Scientist: How does a small helical protein grip a site that mixes oily side chains, charged groups and exposed loop backbone? Our target is a peptidase C39-like domain-containing protein from Saprolegniaceae, and the binder has 79 residues.

The target sequence: MATVRQVRQTDFTAAKGNSLQACIASLRGVELDAVPNFILDPSGYMPAINRYLAPQGLTFEKINLAADGSVPADTSLLQPGSAVVLRGKSPRGDFGHVVVARVEASGQAFEPIMDPHPDDAFLDGPGQWVGVLVPTAIARA

The starting binder: NEAENRARFRAFFRDPELRRIFEELRRNVRRDREKTKELFRRLVERSGLTPANFRILFREQGVLEDPLDQEELMDELMR

Predicted structure:
Amino acid sequence: MATVRQVRQTDFTAAKGNSLQACIASLRGVELDAVPNFILDPSGYMPAINRYLAPQGLTFEKINLAADGSVPADTSLLQPGSAVVLRGKSPRGDFGHVVVARVEASGQAFEPIMDPHPDDAFLDGPGQWVGVLVPTAIARA
Amino acid sequence: NEAENRARFRAFFRDPELRRIFEELRRNVRRDREKTKELFRRLVERSGLTPANFRILFREQGVLEDPLDQEELMDELMR
Repeated sequence: MATVRQVRQTDFTAAKGNSLQACIASLRGVELDAVPNFILDPSGYMPAINRYLAPQGLTFEKINLAADGSVPADTSLLQPGSAVVLRGKSPRGDFGHVVVARVEASGQAFEPIMDPHPDDAFLDGPGQWVGVLVPTAIARA
Repeated sequence: NEAENRARFRAFFRDPELRRIFEELRRNVRRDREKTKELFRRLVERSGLTPANFRILFREQGVLEDPLDQEELMDELMR
């Protein structure tokens, strides 16, 4: 049942491409410019996201998917109906892309629902990983 | 900062051997990951640059087309 804000990325270059910024803004329900462009952080995007989320009581948890896109057996963080960042292959070439997806009722599959790219083509092929916003109290309980 | 990075990378590219290793890495990064790891190790040893320096350098040089692909590459190379 997740609904998310549509947020378009504004940069498509290797140096500053901001699809991840747009995905986090979408999940947080804010404008693009309210979120840092995490890939510019010299410490890496994971520390950058978690620094942004920490004051909000959230952590960003990355879950790698199997080669066929299937969910690992020990994954309890994927609540059906919730929204996550989904990374996969771009439909525009041999490189990656991220979108926002809804966790399906099974908890084992994802429905793309927000594409930062204006062509709304989402992903090509199986997902590669998902990023989940988890309340800090629950993630460490 | 940007000015320190520009000077650092200018010095990096003044070294003909670092240029050769970097160019060879670019040619292999999509094709041969083990070769890429070996070339990266040689870049680190000769240049003395830090992981943060290489994240910025690779991003600015467009070694891969997607910034997240570059971050995952860097994570693998740092392992």

Colleague: It has to cover the oily parts while finding partners for any polar groups it buries. Every structure and outcome here is computed, not measured.

Scientist: Do the binder swaps R55Q and E71H strengthen its hold?

Colleague: No, predicted binding is much weaker. R55, in helix 4, rests on the target's G44, and E71, in helix 5, on its Y45. The mutant has no reliable pose, and the two effects can't be separated. The start remains our working design.

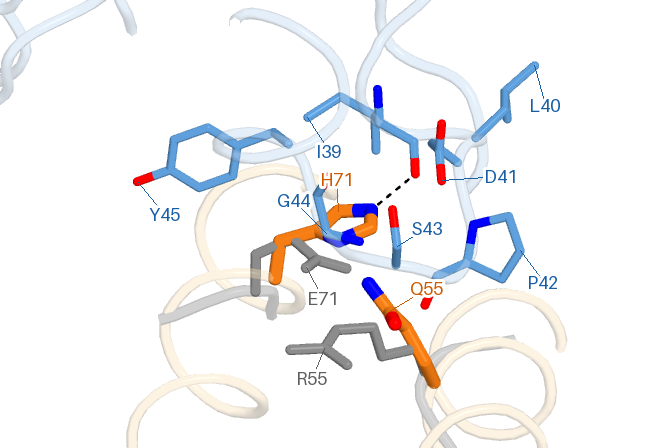
R55Q and E71H near target G44 and Y45, with old side chains gray, new ones orange and target residues blue. Only one of the repeated predictions is pictured each time, with dashes for its possible hydrogen bonds; the text counts only contacts that most of the models share.

Scientist: Are R42E and E71A an improvement on the working design?

Colleague: Yes, a large predicted improvement, and both are kept. Binder position 42, in helix 3, makes no lasting contact either way. A71 still lies against target Y45, while binder L68 gains target R87 and W129, though two hydrogen bonds to target backbone disappear. Alanine favours helices and may fit beside the ring better than a carboxylate, but neither swap alone can take the credit.

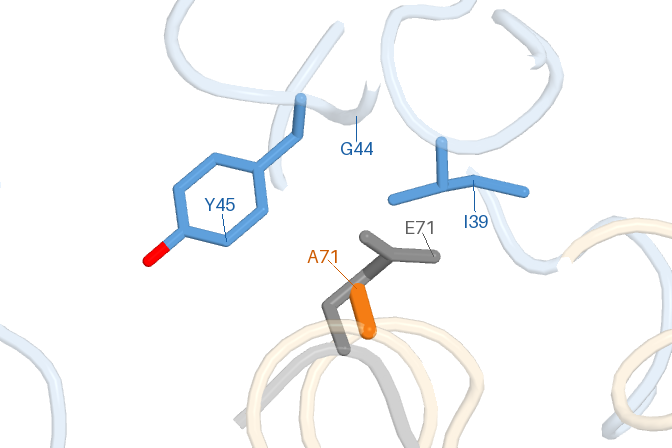
E71A beside target I39, G44 and Y45.

Scientist: Do R59P and E72F strengthen or weaken the complex?

Colleague: They weaken it greatly in the prediction, leaving no dependable pose. R59, in helix 4, hydrogen-bonds to the backbone of target A15 and lies along I39 and L40. E72, in helix 5, pairs with target K62 and hydrogen-bonds to Y45 and W129. Neither replacement can make those polar bonds, and proline may also disrupt the helix.

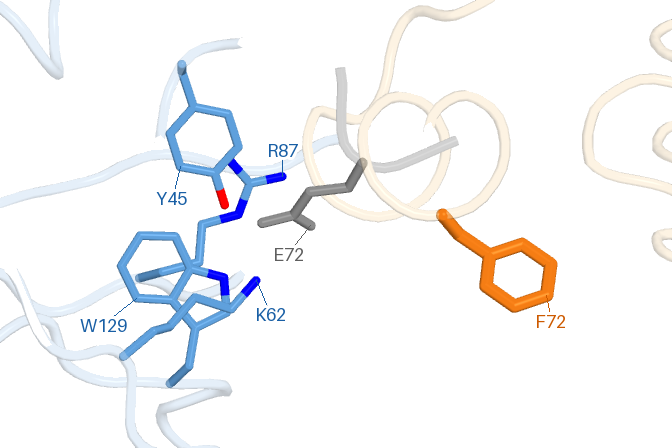
E72F laid onto the earlier pose, near target Y45, K62, R87 and W129.

Scientist: Is R59Q with D66L favourable?

Colleague: No, it's predicted to be very unfavourable, with no trustworthy pose. D66, in the loop before helix 5, forms a salt bridge with target R87 and touches F95. Leucine can't supply that charge, and glutamine lacks arginine's reach toward target A15. Either loss could matter.

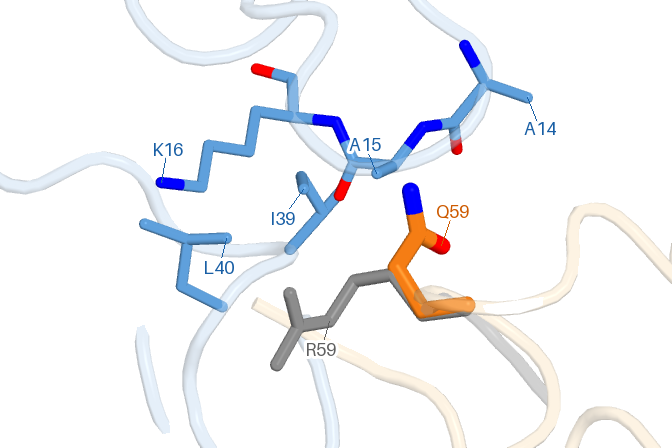
R59Q laid onto the earlier pose, near target A15, I39 and L40.

Scientist: Does A52G tighten the binder's hold?

Colleague: No, predicted binding stays roughly where it was. The methyl of A52, in helix 4, sits on target P42, which glycine only grazes. That contact seems to contribute little. Alanine stays.

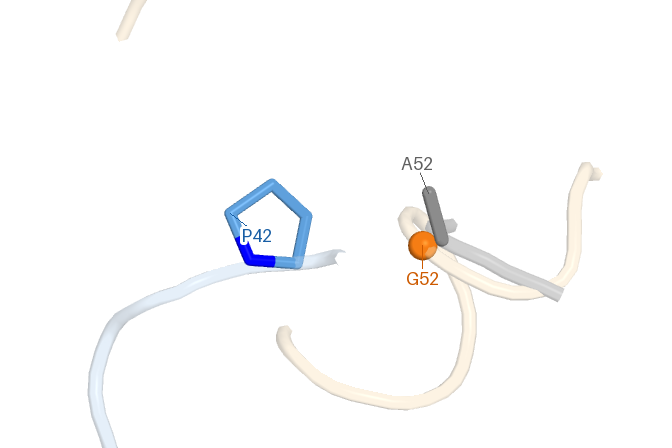
A52G beside target P42.

Scientist: Does A52G together with L68E improve on the working design?

Colleague: No, it's a big predicted step backward. L68, in helix 5, nestles against target Y45, R87 and W129. Glutamate loses these contacts and the binder docks differently, with G52's backbone bonding to target D94. Since A52G alone is neutral, the likely cause is putting a charge where an oily side chain fits.

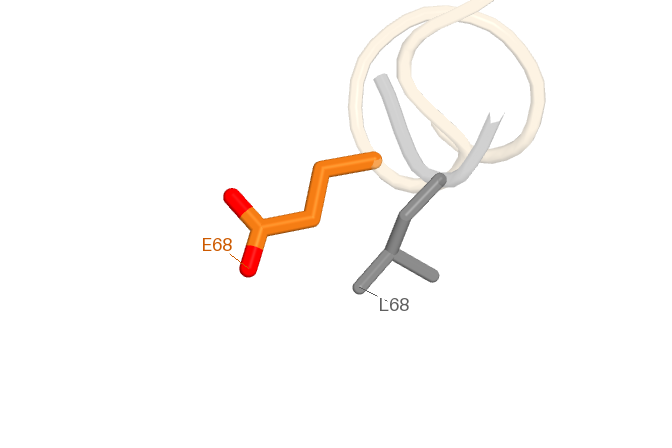
L68E, with the old binder laid onto the new pose and no target residue close enough to draw.

Scientist: Does E38R strengthen or weaken the complex?

Colleague: Neither, by the prediction, so it isn't kept. This helix 3 position has no stable target contact with either charge, which probably explains the indifference.

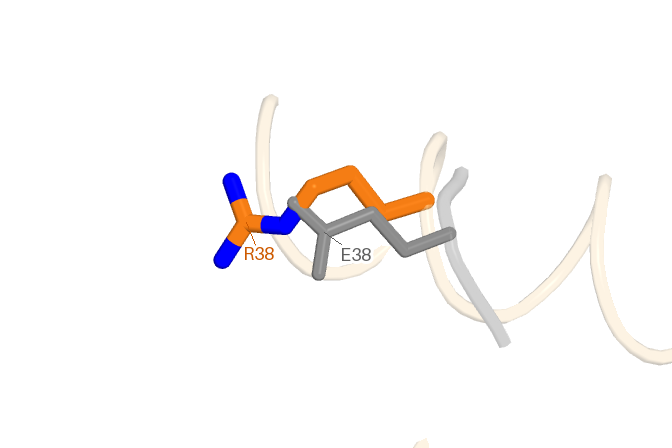
E38R, with no target residue close enough to draw.

Scientist: Is I56W a favourable change?

Colleague: It's predicted to be neutral, and isoleucine stays. I56, in helix 4, just brushes target P42, and tryptophan finds no lasting contact. Binder R59 gains a hydrogen bond to target I39's backbone, while R55 stops leaning on P42. The larger ring apparently has nothing to fill.

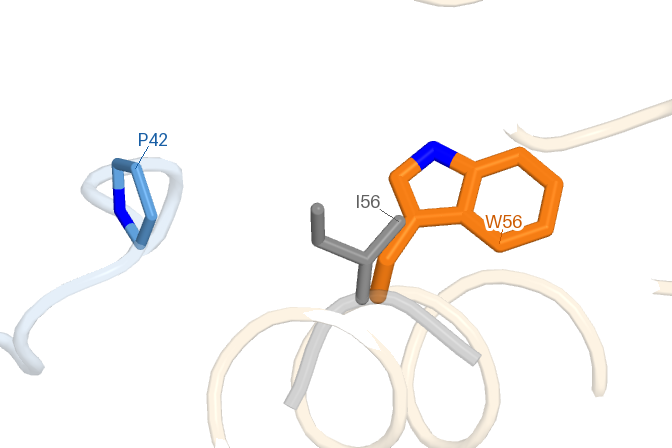
I56W near target P42.

Scientist: Does R55N strengthen the grip?

Colleague: No, predicted binding gets weaker. R55 hydrogen-bonds to target P42's backbone and stretches along P42, S43 and G44. Asparagine bonds to the backbone of both D41 and P42 but rests only on P42, and binder L68 shifts off target Y45 and R87. Covering the loop seems worth more than an extra hydrogen bond.

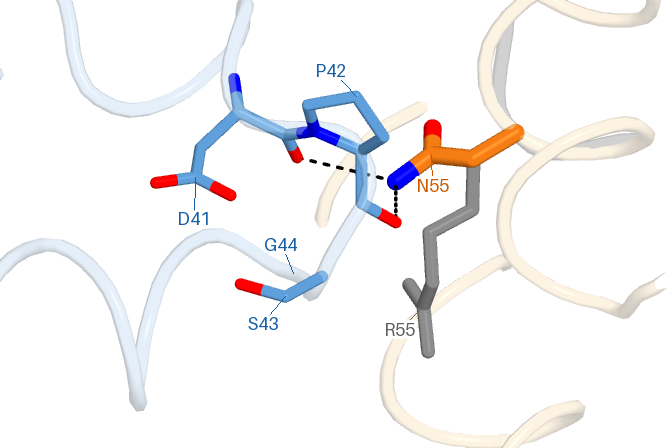
R55N along target D41, P42, S43 and G44.

Scientist: Is P67D an improvement?

Colleague: No, the model puts it far behind. P67 begins helix 5 and fits against target A14, G17 and I39. Aspartate makes a backbone-to-backbone hydrogen bond with A14 and touches A15 and I39, but binder R59 loses target A15 and L40. Proline's rigid, nonpolar ring probably suits this spot and helps position its neighbours.

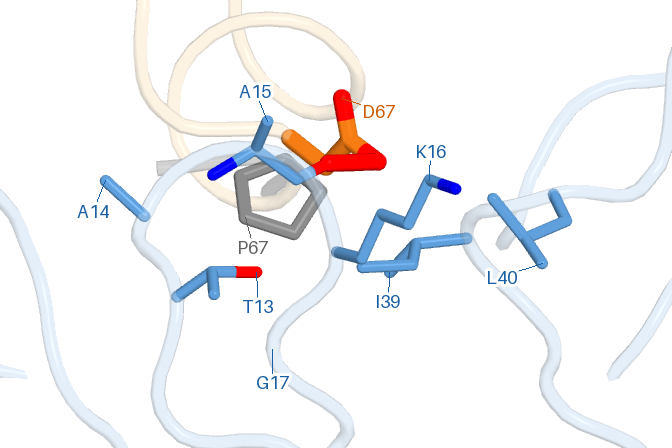
P67D among target A14, A15, G17 and I39.

Scientist: Do D66E and E72M strengthen or weaken the complex?

Colleague: The predicted complex is much weaker. The pose changes and neither position holds a contact, so the salt bridges to target R87 and K62 both go. Glutamate keeps the charge at 66 but adds length, and methionine removes the charge at 72. Geometry, charge or both could be responsible.

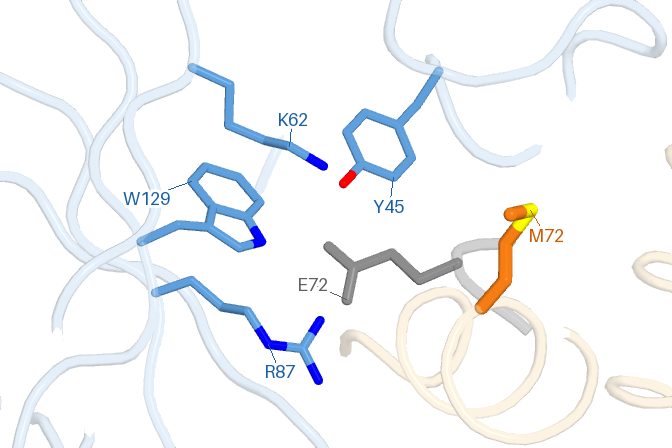
E72M with target Y45, K62, R87 and W129.

Scientist: Are K35A and M78L favourable?

Colleague: Yes, they're predicted to be favourable, and both join the working design. Neither position, in helices 3 and 5 respectively, contacts the target consistently before or after, and binder L68 loses its contact with target R87. The contacts don't explain this gain.

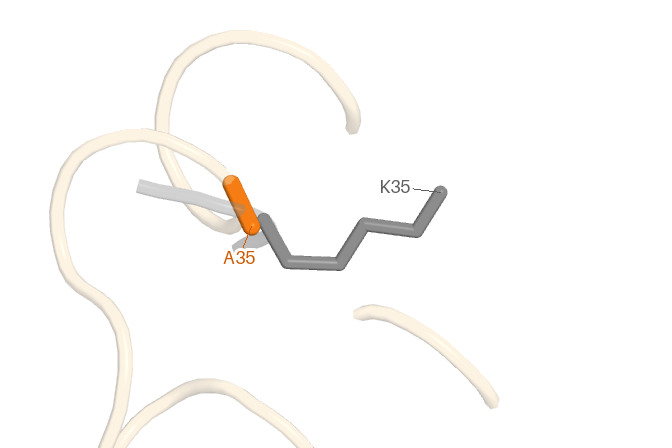
K35A, with no target residue close enough to draw.

Scientist: Do R55F and D69K strengthen the hold?

Colleague: No, predicted binding drops sharply, and no convincing pose emerges. D69, in helix 5, pairs with target R87 and hydrogen-bonds to G96's backbone. Lysine would put like charges together, while phenylalanine can't reproduce R55's hydrogen bond to target P42. Both are plausible causes.

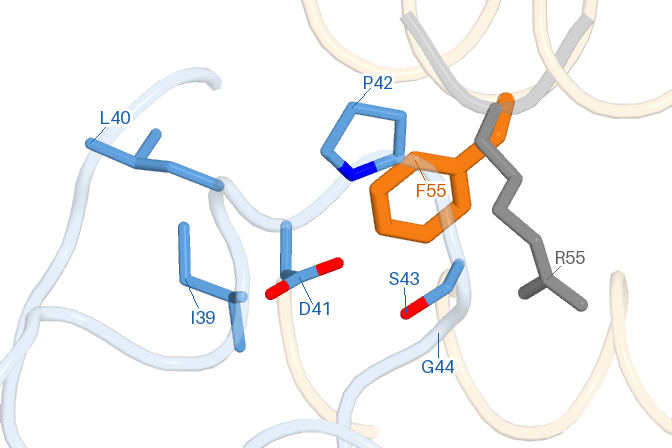
R55F laid onto the earlier pose, near target P42, S43 and G44.

Scientist: Does Q70A improve on the working design?

Colleague: Yes, it's a predicted improvement and is carried forward. Q70, in helix 5, hydrogen-bonds to target A14's backbone, whereas alanine makes no lasting contact. Binder E72 also loses its hydrogen bond to target Y45, and R55 its packing against P42. Those losses don't account for a gain, though alanine may steady the helix.

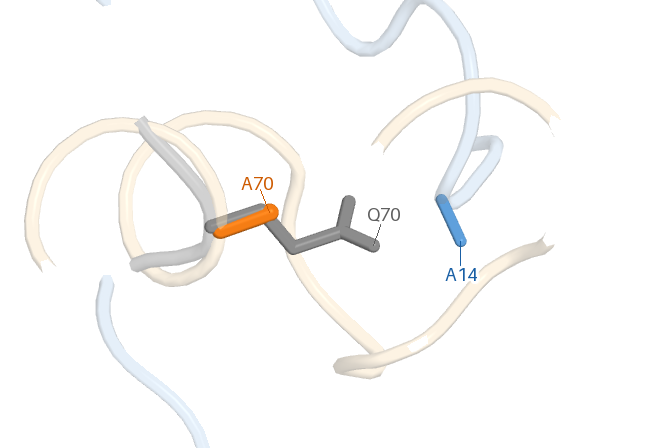
Q70A near target A14.

Scientist: Do A52G and P67A strengthen or weaken the complex?

Colleague: They weaken it severely in the model, with no reliable pose. A52G alone is neutral in the earlier design, so suspicion falls on P67A. Alanine is nonpolar too, but lacks the ring that fits against target A14, G17 and I39.

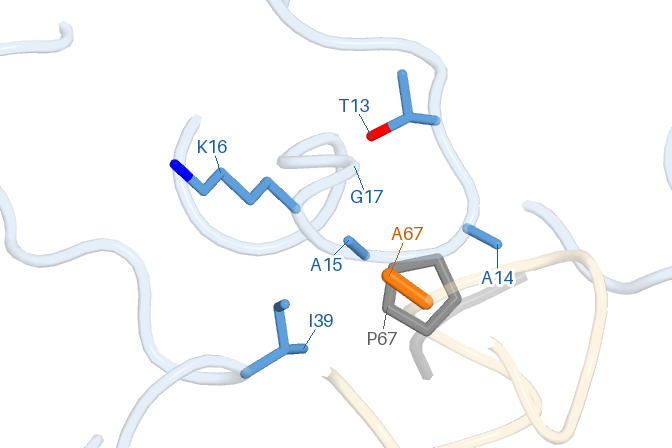
P67A near target A14, G17 and I39.

Scientist: Is E60T with P67L favourable?

Colleague: No, it's predicted to be strongly unfavourable, and the docking is uncertain. E60, in helix 4, only skims target A15. Threonine's effect isn't isolated, but leucine's poor showing fits the idea that position 67 needs proline's shape as well as its oiliness.

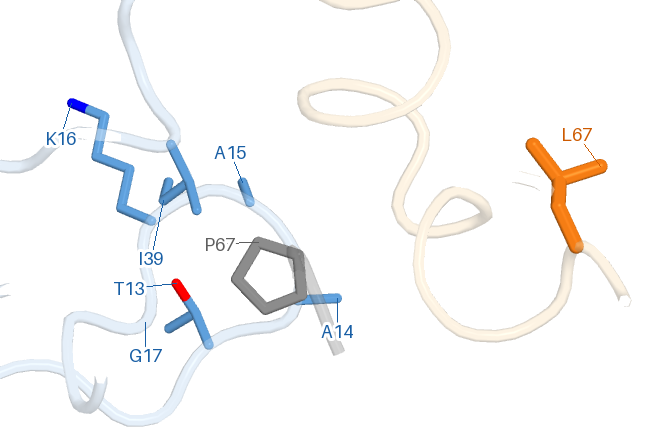
P67L laid onto the earlier pose, near target A14, G17 and I39.

Scientist: Does I56R strengthen the binder's hold?

Colleague: No, predicted binding is about the same, so it isn't kept. Arginine gives up I56's contact with target P42. Elsewhere, binder R30 gains a salt bridge to target D94 and L68 loses target I39. As with tryptophan, the position appears tolerant.

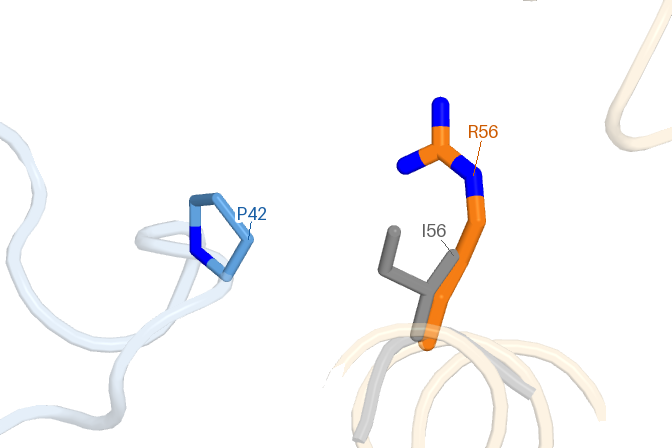
I56R near target P42.

Scientist: Which design comes out best overall?

Colleague: The one carrying K35A, R42E, Q70A, E71A and M78L. It has a confidently modelled interface and is predicted to bind far better than the start.

Its sequence: NEAENRARFRAFFRDPELRRIFEELRRNVRRDREATKELFRELVERSGLTPANFRILFREQGVLEDPLDAAELMDELLR

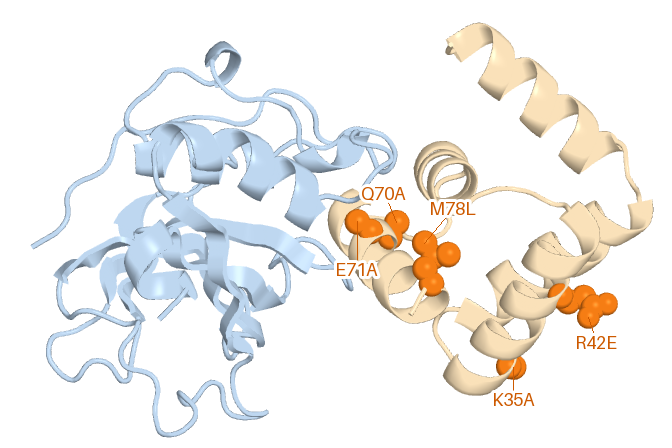
The final complex, with the target pale blue, the binder pale orange and side chains differing from the start as orange spheres.

Scientist: So what does this target want from a binder?

Colleague: The predictions favour a nonpolar centre, with binder P67 against target A14, G17 and I39, and L68 against I39, Y45, R87 and W129. Around it they favour acids at binder positions 66, 69 and 72, all pairing with target R87 in the final model, and long arginines at 55 and 59, lying along the target's loops and bonding to its backbone. The case for the acids and R59 rests on contacts and paired swaps.

Alanine suits binder positions 70 and 71, while 38, 52 and 56 tolerate the swaps tried. The predictions argue against replacing P67, charging position 68, shortening R55 or stripping the acids near target R87. Extra hydrogen bonds don't appear to make up for lost fit.